Variants of a minibinder against a Dyadobacter DUF4174 protein

The target was a DUF4174 domain-containing protein from Dyadobacter.

Target sequence: MKIIFGIMVATLIAAESPRQVLLFYTNSGLTKQKSQMAIFDAHQKDMIERDINVQRFPFSGKNLSAWKKWDIDSTASFTFILVGRDGSEKLRSSEVVSAEKLFGLIDAMPMRKNEIKRSRGNNPK

Starting binder sequence: QQQFQSEGGQYTEQQFEQAEQQFESFNQRYEALMNDPEARRRFFRENEAEFEELERKFAEMFPQ

This is the structural model for those sequences.
Amino acid sequence: MKIIFGIMVATLIAAESPRQVLLFYTNSGLTKQKSQMAIFDAHQKDMIERDINVQRFPFSGKNLSAWKKWDIDSTASFTFILVGRDGSEKLRSSEVVSAEKLFGLIDAMPMRKNEIKRSRGNNPK
Amino acid sequence: QQQFQSEGGQYTEQQFEQAEQQFESFNQRYEALMNDPEARRRFFRENEAEFEELERKFAEMFPQ
């Protein structure tokens, strides 16, 4: 069994990177962007608990490098990207992502399950 | 006259405003294609050189 022997090392060396939600949108995607932010605002404590940072990238000159880096399809008015703590893409959606879907996906990740166990002592009495 | 640091990246505020106007002109034409992915793909291909110039210009203004 190859247990993740790097859990302790990753925490000590890199300081754990937050999970990232990246929102990319054109002007025609502003309604979806606002709906998505409203969901985050309504669930702020759940976002903080899961260490989720949100970054917004409207289609603009200063954001062109980010749009290129993530291969964002500008024919879609809105793109949601979830980036795990390891920097890899976990979800890409052209539609608004519900809190249930976002948190359910994160909570199913092995790293998140371990975080929950440690924060609760994993032995509820 | 000098309300902000226009020389902080060897670019004047005027040069920045011109680049923003060029991008907005490009973007306005692009957005006018509505949600027609075929037309938007074709627009991007036909204007690839213009878009690459905008990317290069903005990368110089916001080096990362």

All structures and effects described here came from comparing computed models of the complex, and none was measured.

1. The Y30→M/N35→T variant seemed, in the prediction, to bind more strongly than the starting design. Binder Y30, in the first helix, had rested against target F59 and S74; methionine kept only F59, whose ring may suit a flexible, nonpolar neighbour. In the binder's loop, T35 gave up a faint contact with target S28. Either mutation could have been responsible, and both were carried into the reference, the best design so far.

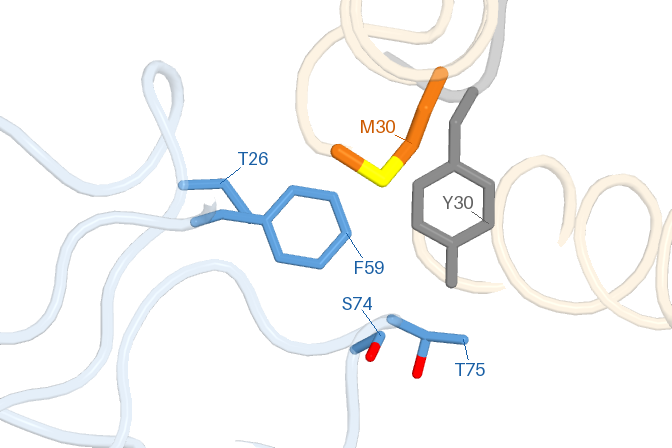
Y30→M beside target T26, F59, S74 and T75, with the old side chain gray, the new one orange and target residues blue. Here and below, any dashes link polar atoms that lie close in one sampled model; some don't hold up in repeat predictions, and the text doesn't count them.

2. Carrying F23→Y/S25→N/E55→D, the binder was greatly impaired in predicted binding and could not be placed reliably on the target. Binder F23 had lain against target F59, S60, G61 and L64, whereas binder S25 had no lasting contact and E55 only marginal ones. Suspicion therefore fell on the tyrosine, whose hydroxyl would be costly to bury without a partner.

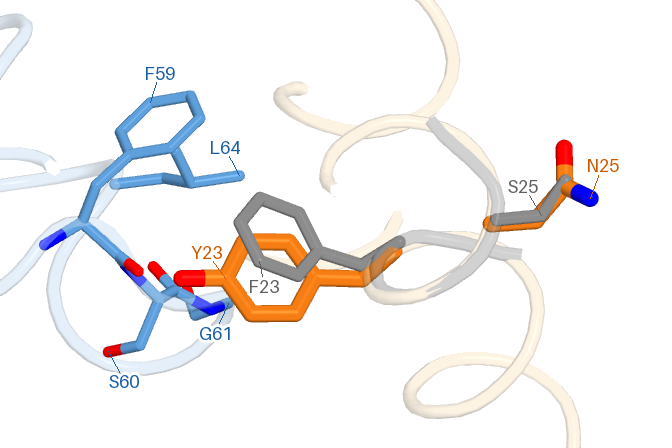
F23→Y/S25→N laid onto the reference pose, near target F59, S60, G61 and L64.

3. When it came to F23→L/R40→L/Q64→T, modelled binding got much worse, and no dependable arrangement emerged. Leucine kept binder position 23 hydrophobic but lacked the broad ring. At position 40 it could not reproduce arginine's hydrogen bond to target S28. Either loss seemed more serious than replacing binder Q64, which had merely grazed target S65.

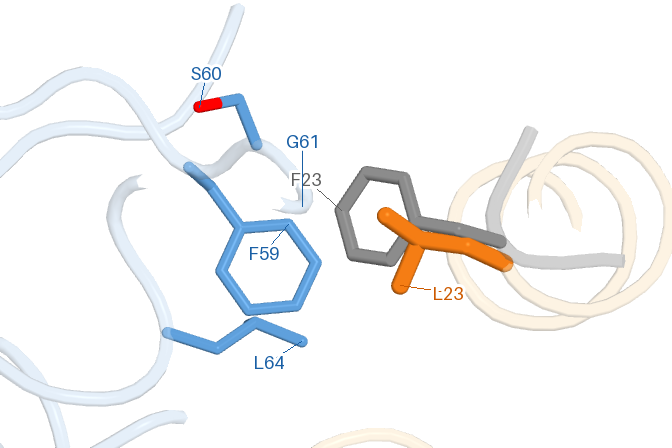
F23→L beside target F59, S60, G61 and L64.

4. For the F23→I/E31→I/F51→I variant, predicted affinity declined steeply, leaving the binder's position uncertain. Binder F23 and F51 had both covered target F59 and L64, while binder E31 had hydrogen-bonded to target T26 and S28 and to the backbone of target N27 and S28. Isoleucine offered neither an aromatic face nor a polar tip to replace them.

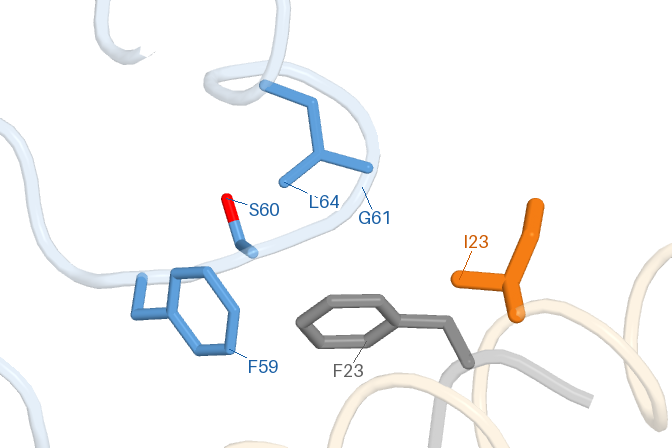
F23→I laid onto the reference pose, near target F59, S60, G61 and L64.

5. Once S25→Q/M34→G/F44→L was made, the binder was expected to grip more loosely than the reference. Binder F44, in the second helix, had leaned on target S74 and T75, which the smaller leucine scarcely reached. Binder G34 lost methionine's light touch on target S28, and position 25 still had no steady partner. Binder E31 also lost its hydrogen bond to target T26.

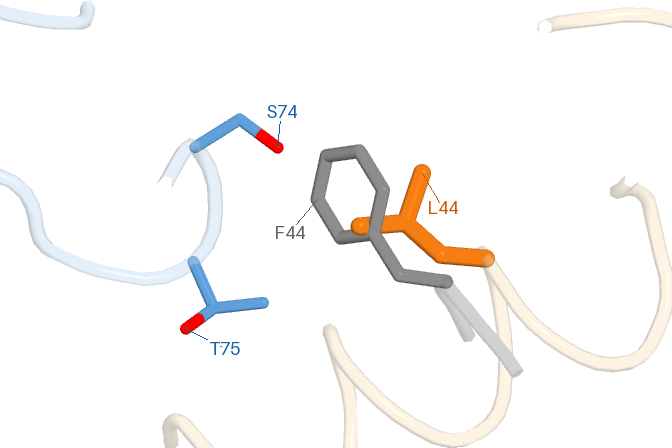
F44→L beside target S74 and T75.

6. The binder with F23→Y/F58→T fell far short of the reference in the prediction, with no trustworthy placement. Binder F58 had sat against target G61 and L64, a surface it shared with binder F23. Glycine leaves its backbone exposed to a flat ring, and a short threonine probably could not cover it, although the tyrosine might equally have caused the decline.

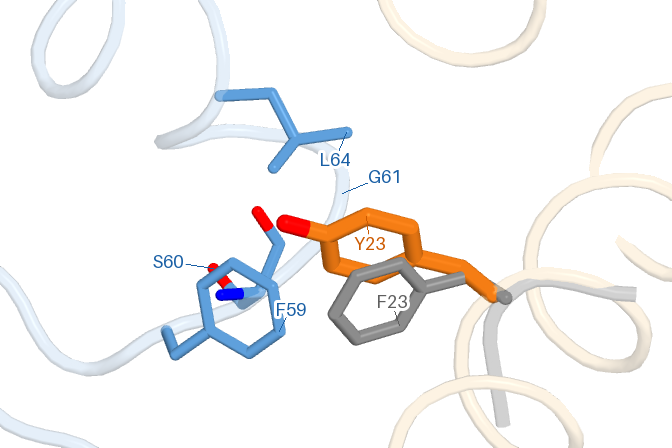
F23→Y laid onto the reference pose, near target F59, S60, G61 and L64.

7. The N27→M/F44→T variant appeared in the model to bind far less strongly, and its position was unresolved. Binder N27 had met target F59. Methionine can suit such an aromatic neighbour, but here it may have been too long, or any benefit may have been outweighed by removing the binder's ring from target S74 and T75.

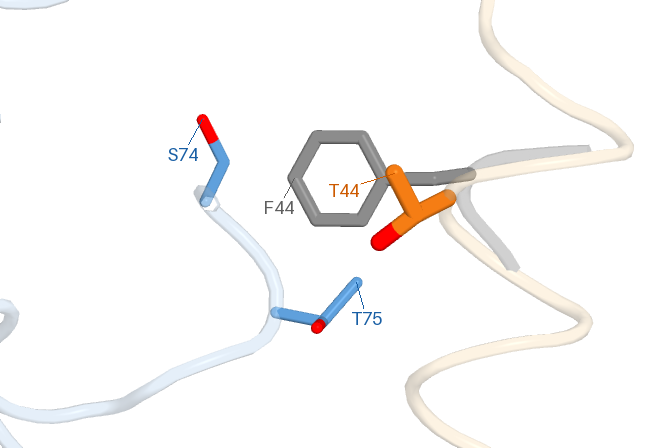
F44→T laid onto the reference pose, near target S74 and T75.

8. Carrying E31→P/F44→Y, the binder was severely impaired in computed binding and had no clear docking arrangement. Proline removed the carboxylate that had engaged target T26, N27 and S28, and, lacking a backbone amide hydrogen, may also have disturbed the binder's first helix. Beside so disruptive a mutation, the added hydroxyl at position 44 could not be judged.

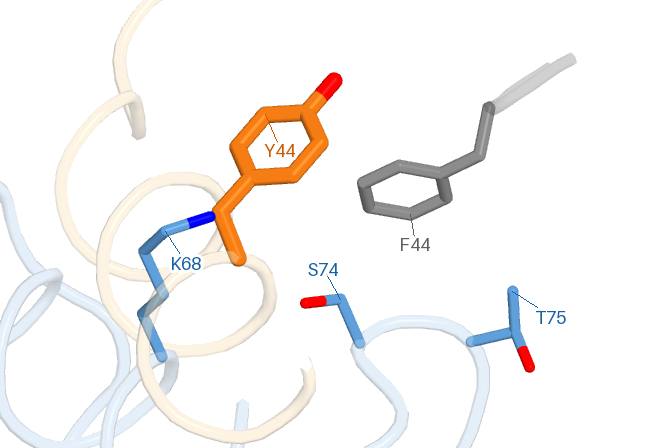
F44→Y laid onto the reference pose, near target K68, S74 and T75.

9. As for E31→N/F44→M, predicted binding got much worse, and the complex was poorly defined. Asparagine can form hydrogen bonds, but it is shorter than glutamate and uncharged; methionine is hydrophobic, but has no rigid face. Keeping the general polarity of both binder positions was apparently not enough.

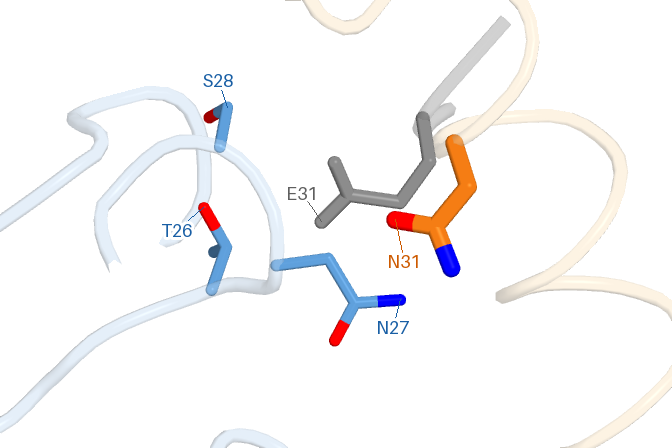
E31→N beside target T26, N27 and S28.

10. For the E31→I/F44→S variant, computed affinity dropped sharply, again without a reliable placement. Isoleucine could not accept the hydrogen bonds that binder E31 had received, and serine offered little surface to target S74 and T75. Both contact sites were plausibly weakened at once.

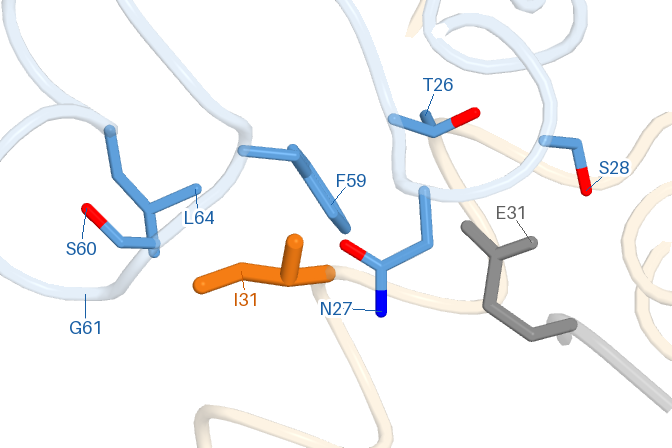
E31→I laid onto the reference pose, with target T26, N27, S28 and the patch around F59.

11. With M34→G/F44→L in place, the binder was predicted to hold the target more loosely. As in step 5, leucine only brushed target S74 and T75, and glycine lost touch with target S28. This time binder E31 lost its bond to the backbone of target N27. The decline thus did not require S25→Q, though the remaining mutations were not separated.

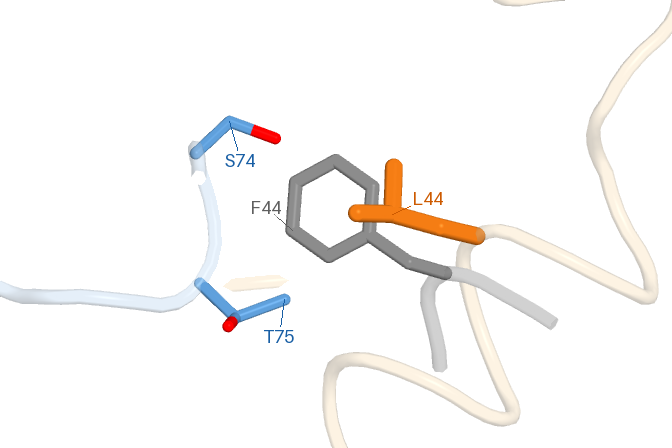
F44→L beside target S74 and T75.

12. The binder with F44→N/Q64→E underperformed the reference by a wide margin in the model, and its location was in doubt. The binder's terminal Q64 had only skimmed target S65. The likelier cause was therefore the exchange of its large F44 ring for a small, polar amide.

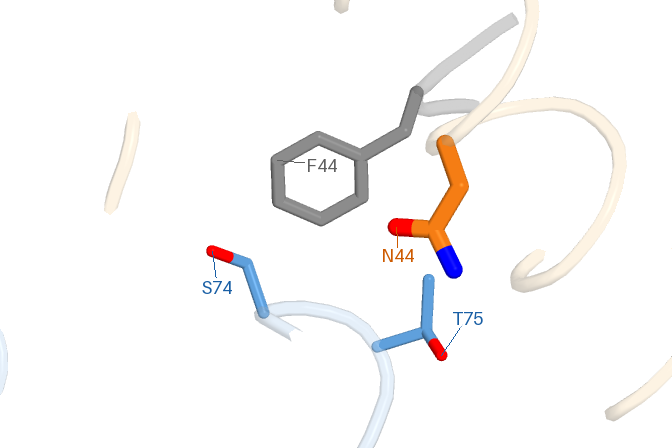
F44→N laid onto the reference pose, near target S74 and T75.

13. The M30→F/T35→D/F62→Y variant seemed, as modelled, to bind more strongly, and it became the reference. Binder F30 reached target T26 as well as F59, binder D35 lightly met target S28, and binder Y62 kept a ring against target K62. The broader contact may have offset the loss of binder E31's hydrogen bond to target T26, but no single mutation could be credited.

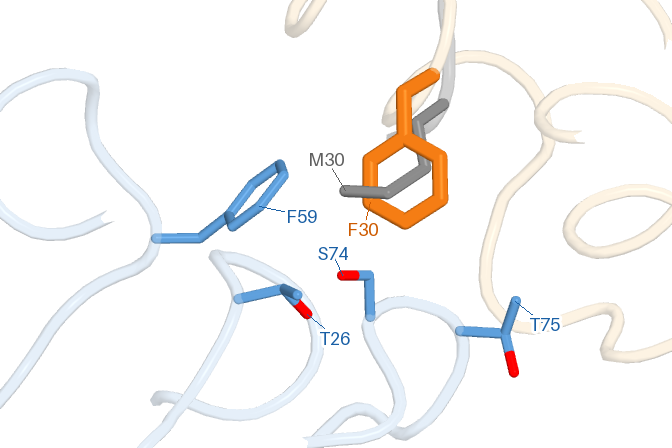
M30→F beside target T26, F59, S74 and T75.

14. Carrying F23→Y/D35→E, the binder was heavily impaired in predicted binding and could not be positioned with confidence. Binder D35 had made only slight contact with target S28, and glutamate preserved its charge. Tyrosine at binder position 23 had now fared badly with three different sets of mutations, suggesting that the patch from target F59 to L64 accommodated its hydroxyl poorly.

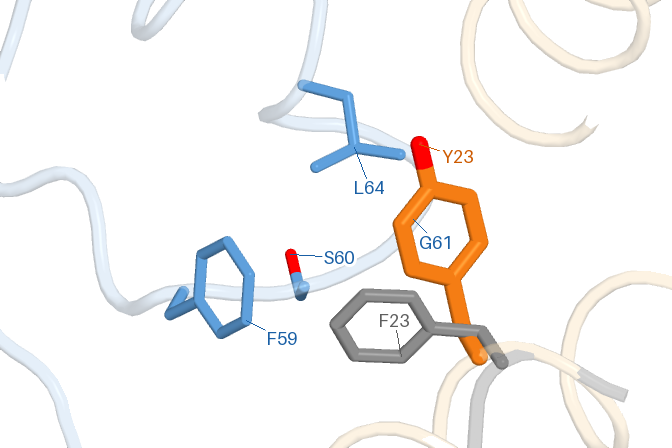
F23→Y laid onto the reference pose, near target F59, S60, G61 and L64.

15. When it came to F30→M/F58→Y, computed binding stayed about where it was. Binder M30 retained target T26 and F59, and binder Y58 retained target G61 and L64. New hydrogen bonds joined binder E31 to the backbone of target S28, binder D35 to target S77 and binder R40 to target T26. The contacts did not explain why these brought no gain, and the reference was kept.

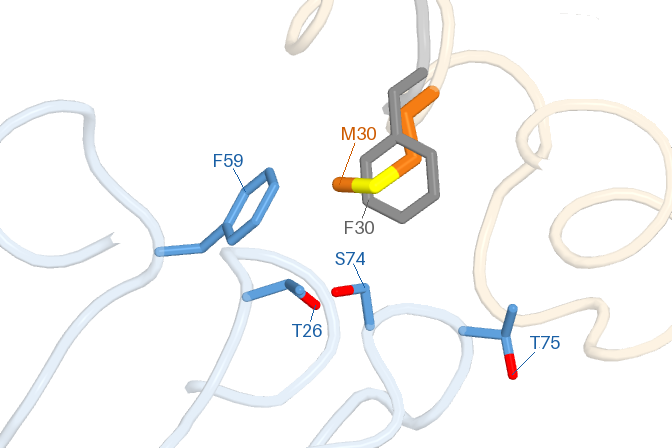
F30→M beside target T26, F59, S74 and T75.

16. For the F30→M/M34→G variant, predicted affinity improved, making it the new reference. The mutated positions kept their contacts, but binder E31 gained hydrogen bonds to target T26 and the S28 backbone, and binder D35 bonded to target S77. Binder F44 meanwhile left target T75. Glycine may have let the binder's loop settle differently. It had accompanied declines in steps 5 and 11, so either F44→L caused those or glycine's effect depended on its neighbours.

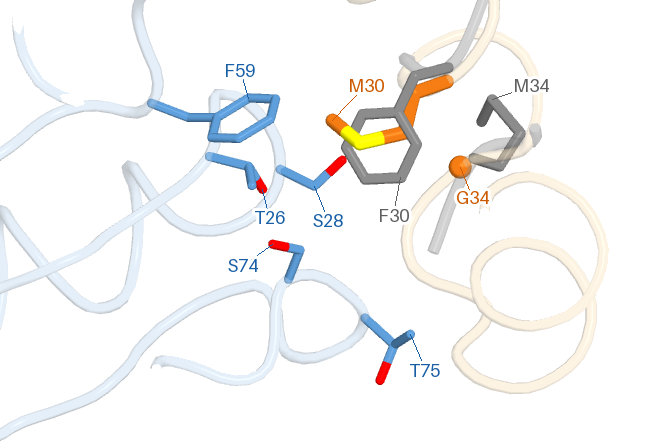
F30→M/M34→G beside target T26, S28, F59, S74 and T75.

17. Once F23→H/F26→R/E31→N was made, the expected grip was far looser, with no well-defined complex. Histidine offered a smaller, more polar ring to target F59 and L64, and arginine put a charge where binder F26 had grazed target F59. Asparagine also removed the carboxylate of binder E31. Any of these could have contributed.

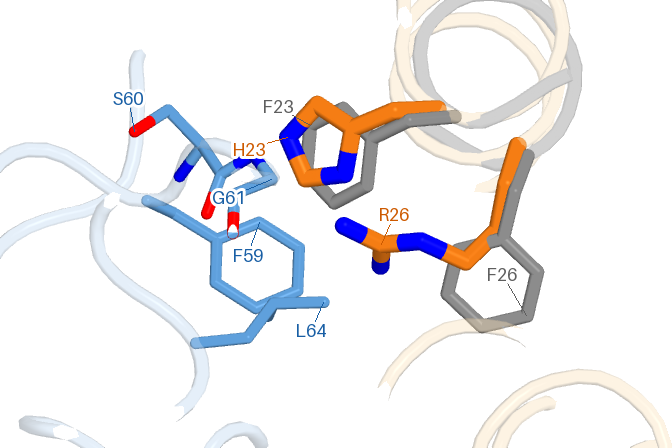
F23→H/F26→R laid onto the reference pose, near target F59, S60, G61 and L64.

18. The binder with N27→D/F51→L fell well behind the reference in predicted binding. Its charged D27 hardly met target F59, while its L51 lost that ring altogether and only brushed target L64. Binder F26 and E55 gained contact with target F59 and L64, respectively, but apparently could not make up for the lost coverage.

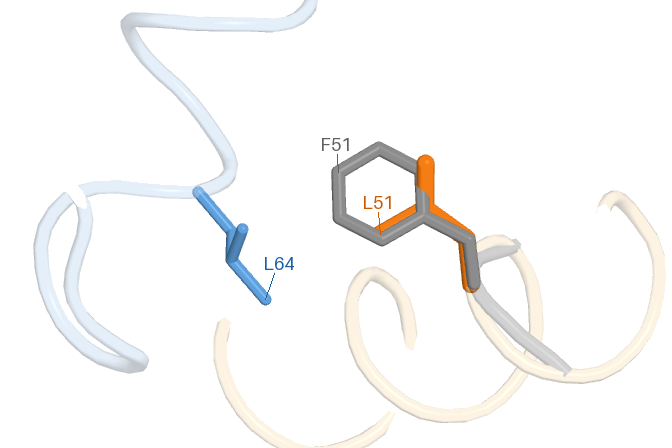
F51→L beside target L64, with the old binder laid onto the new pose.

19. The E31→S/G34→T variant appeared in the prediction to bind much less strongly. Serine, presumably too short, lost all of glutamate's hydrogen bonds to the target and kept only a faint contact with target N27. Threonine skimmed target S28, as glycine had. The losses extended further: binder D35 parted from target S28 and S77, and binder R40 lost its bond to target T26, although binder F44 regained target T75.

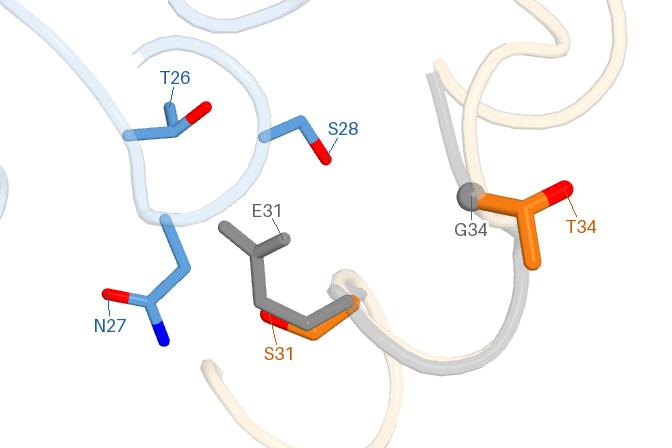
E31→S/G34→T beside target T26, N27 and S28.

The best design overall was that of step 16. It differed from the start by Y30→M/M34→G/N35→D/F62→Y and was predicted to bind far better, with a confidently modelled interface.

Final binder sequence: QQQFQSEGGQYTEQQFEQAEQQFESFNQRMEALGDDPEARRRFFRENEAEFEELERKFAEMYPQ

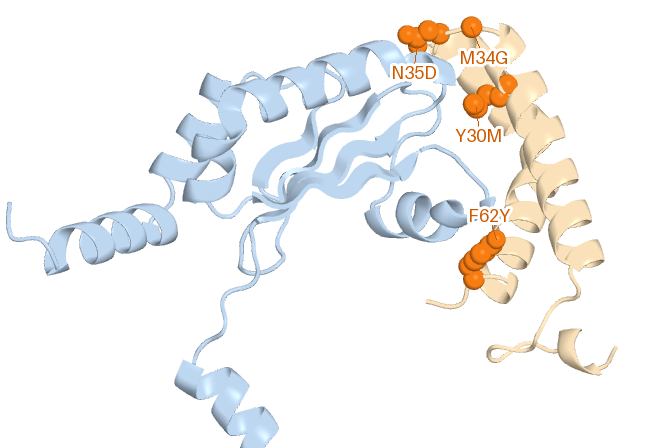
The final complex, with the target pale blue, the binder pale orange and the side chains that differ from the start as orange spheres.

The predictions favored broad aromatic coverage of the target patch formed by F59, S60, G61 and L64. Binder F23, F51 and F58 supplied it, supported by a neutral N27 and by methionine or phenylalanine at position 30. Beyond that patch, binder F44 lay against target S74, binder R40 and R41 against target T75, and binder Y62 against target K62. They also favored a polar network around target T26, N27 and S28, centred on the long carboxylate side chain of binder E31 and joined by binder R40. In the binder's loop, glycine at 34 accompanied an aspartate at 35 that reached target S77.

The changes to avoid were smaller or more polar side chains at binder positions 23, 44 and 51, including even tyrosine at 23, and the removal of glutamate at 31. Every variant that altered one of these positions was predicted to bind less well, whereas tyrosine was tolerated at 58 and 62. Because the mutations always came in groups, these preferences remained inferences from recurring patterns.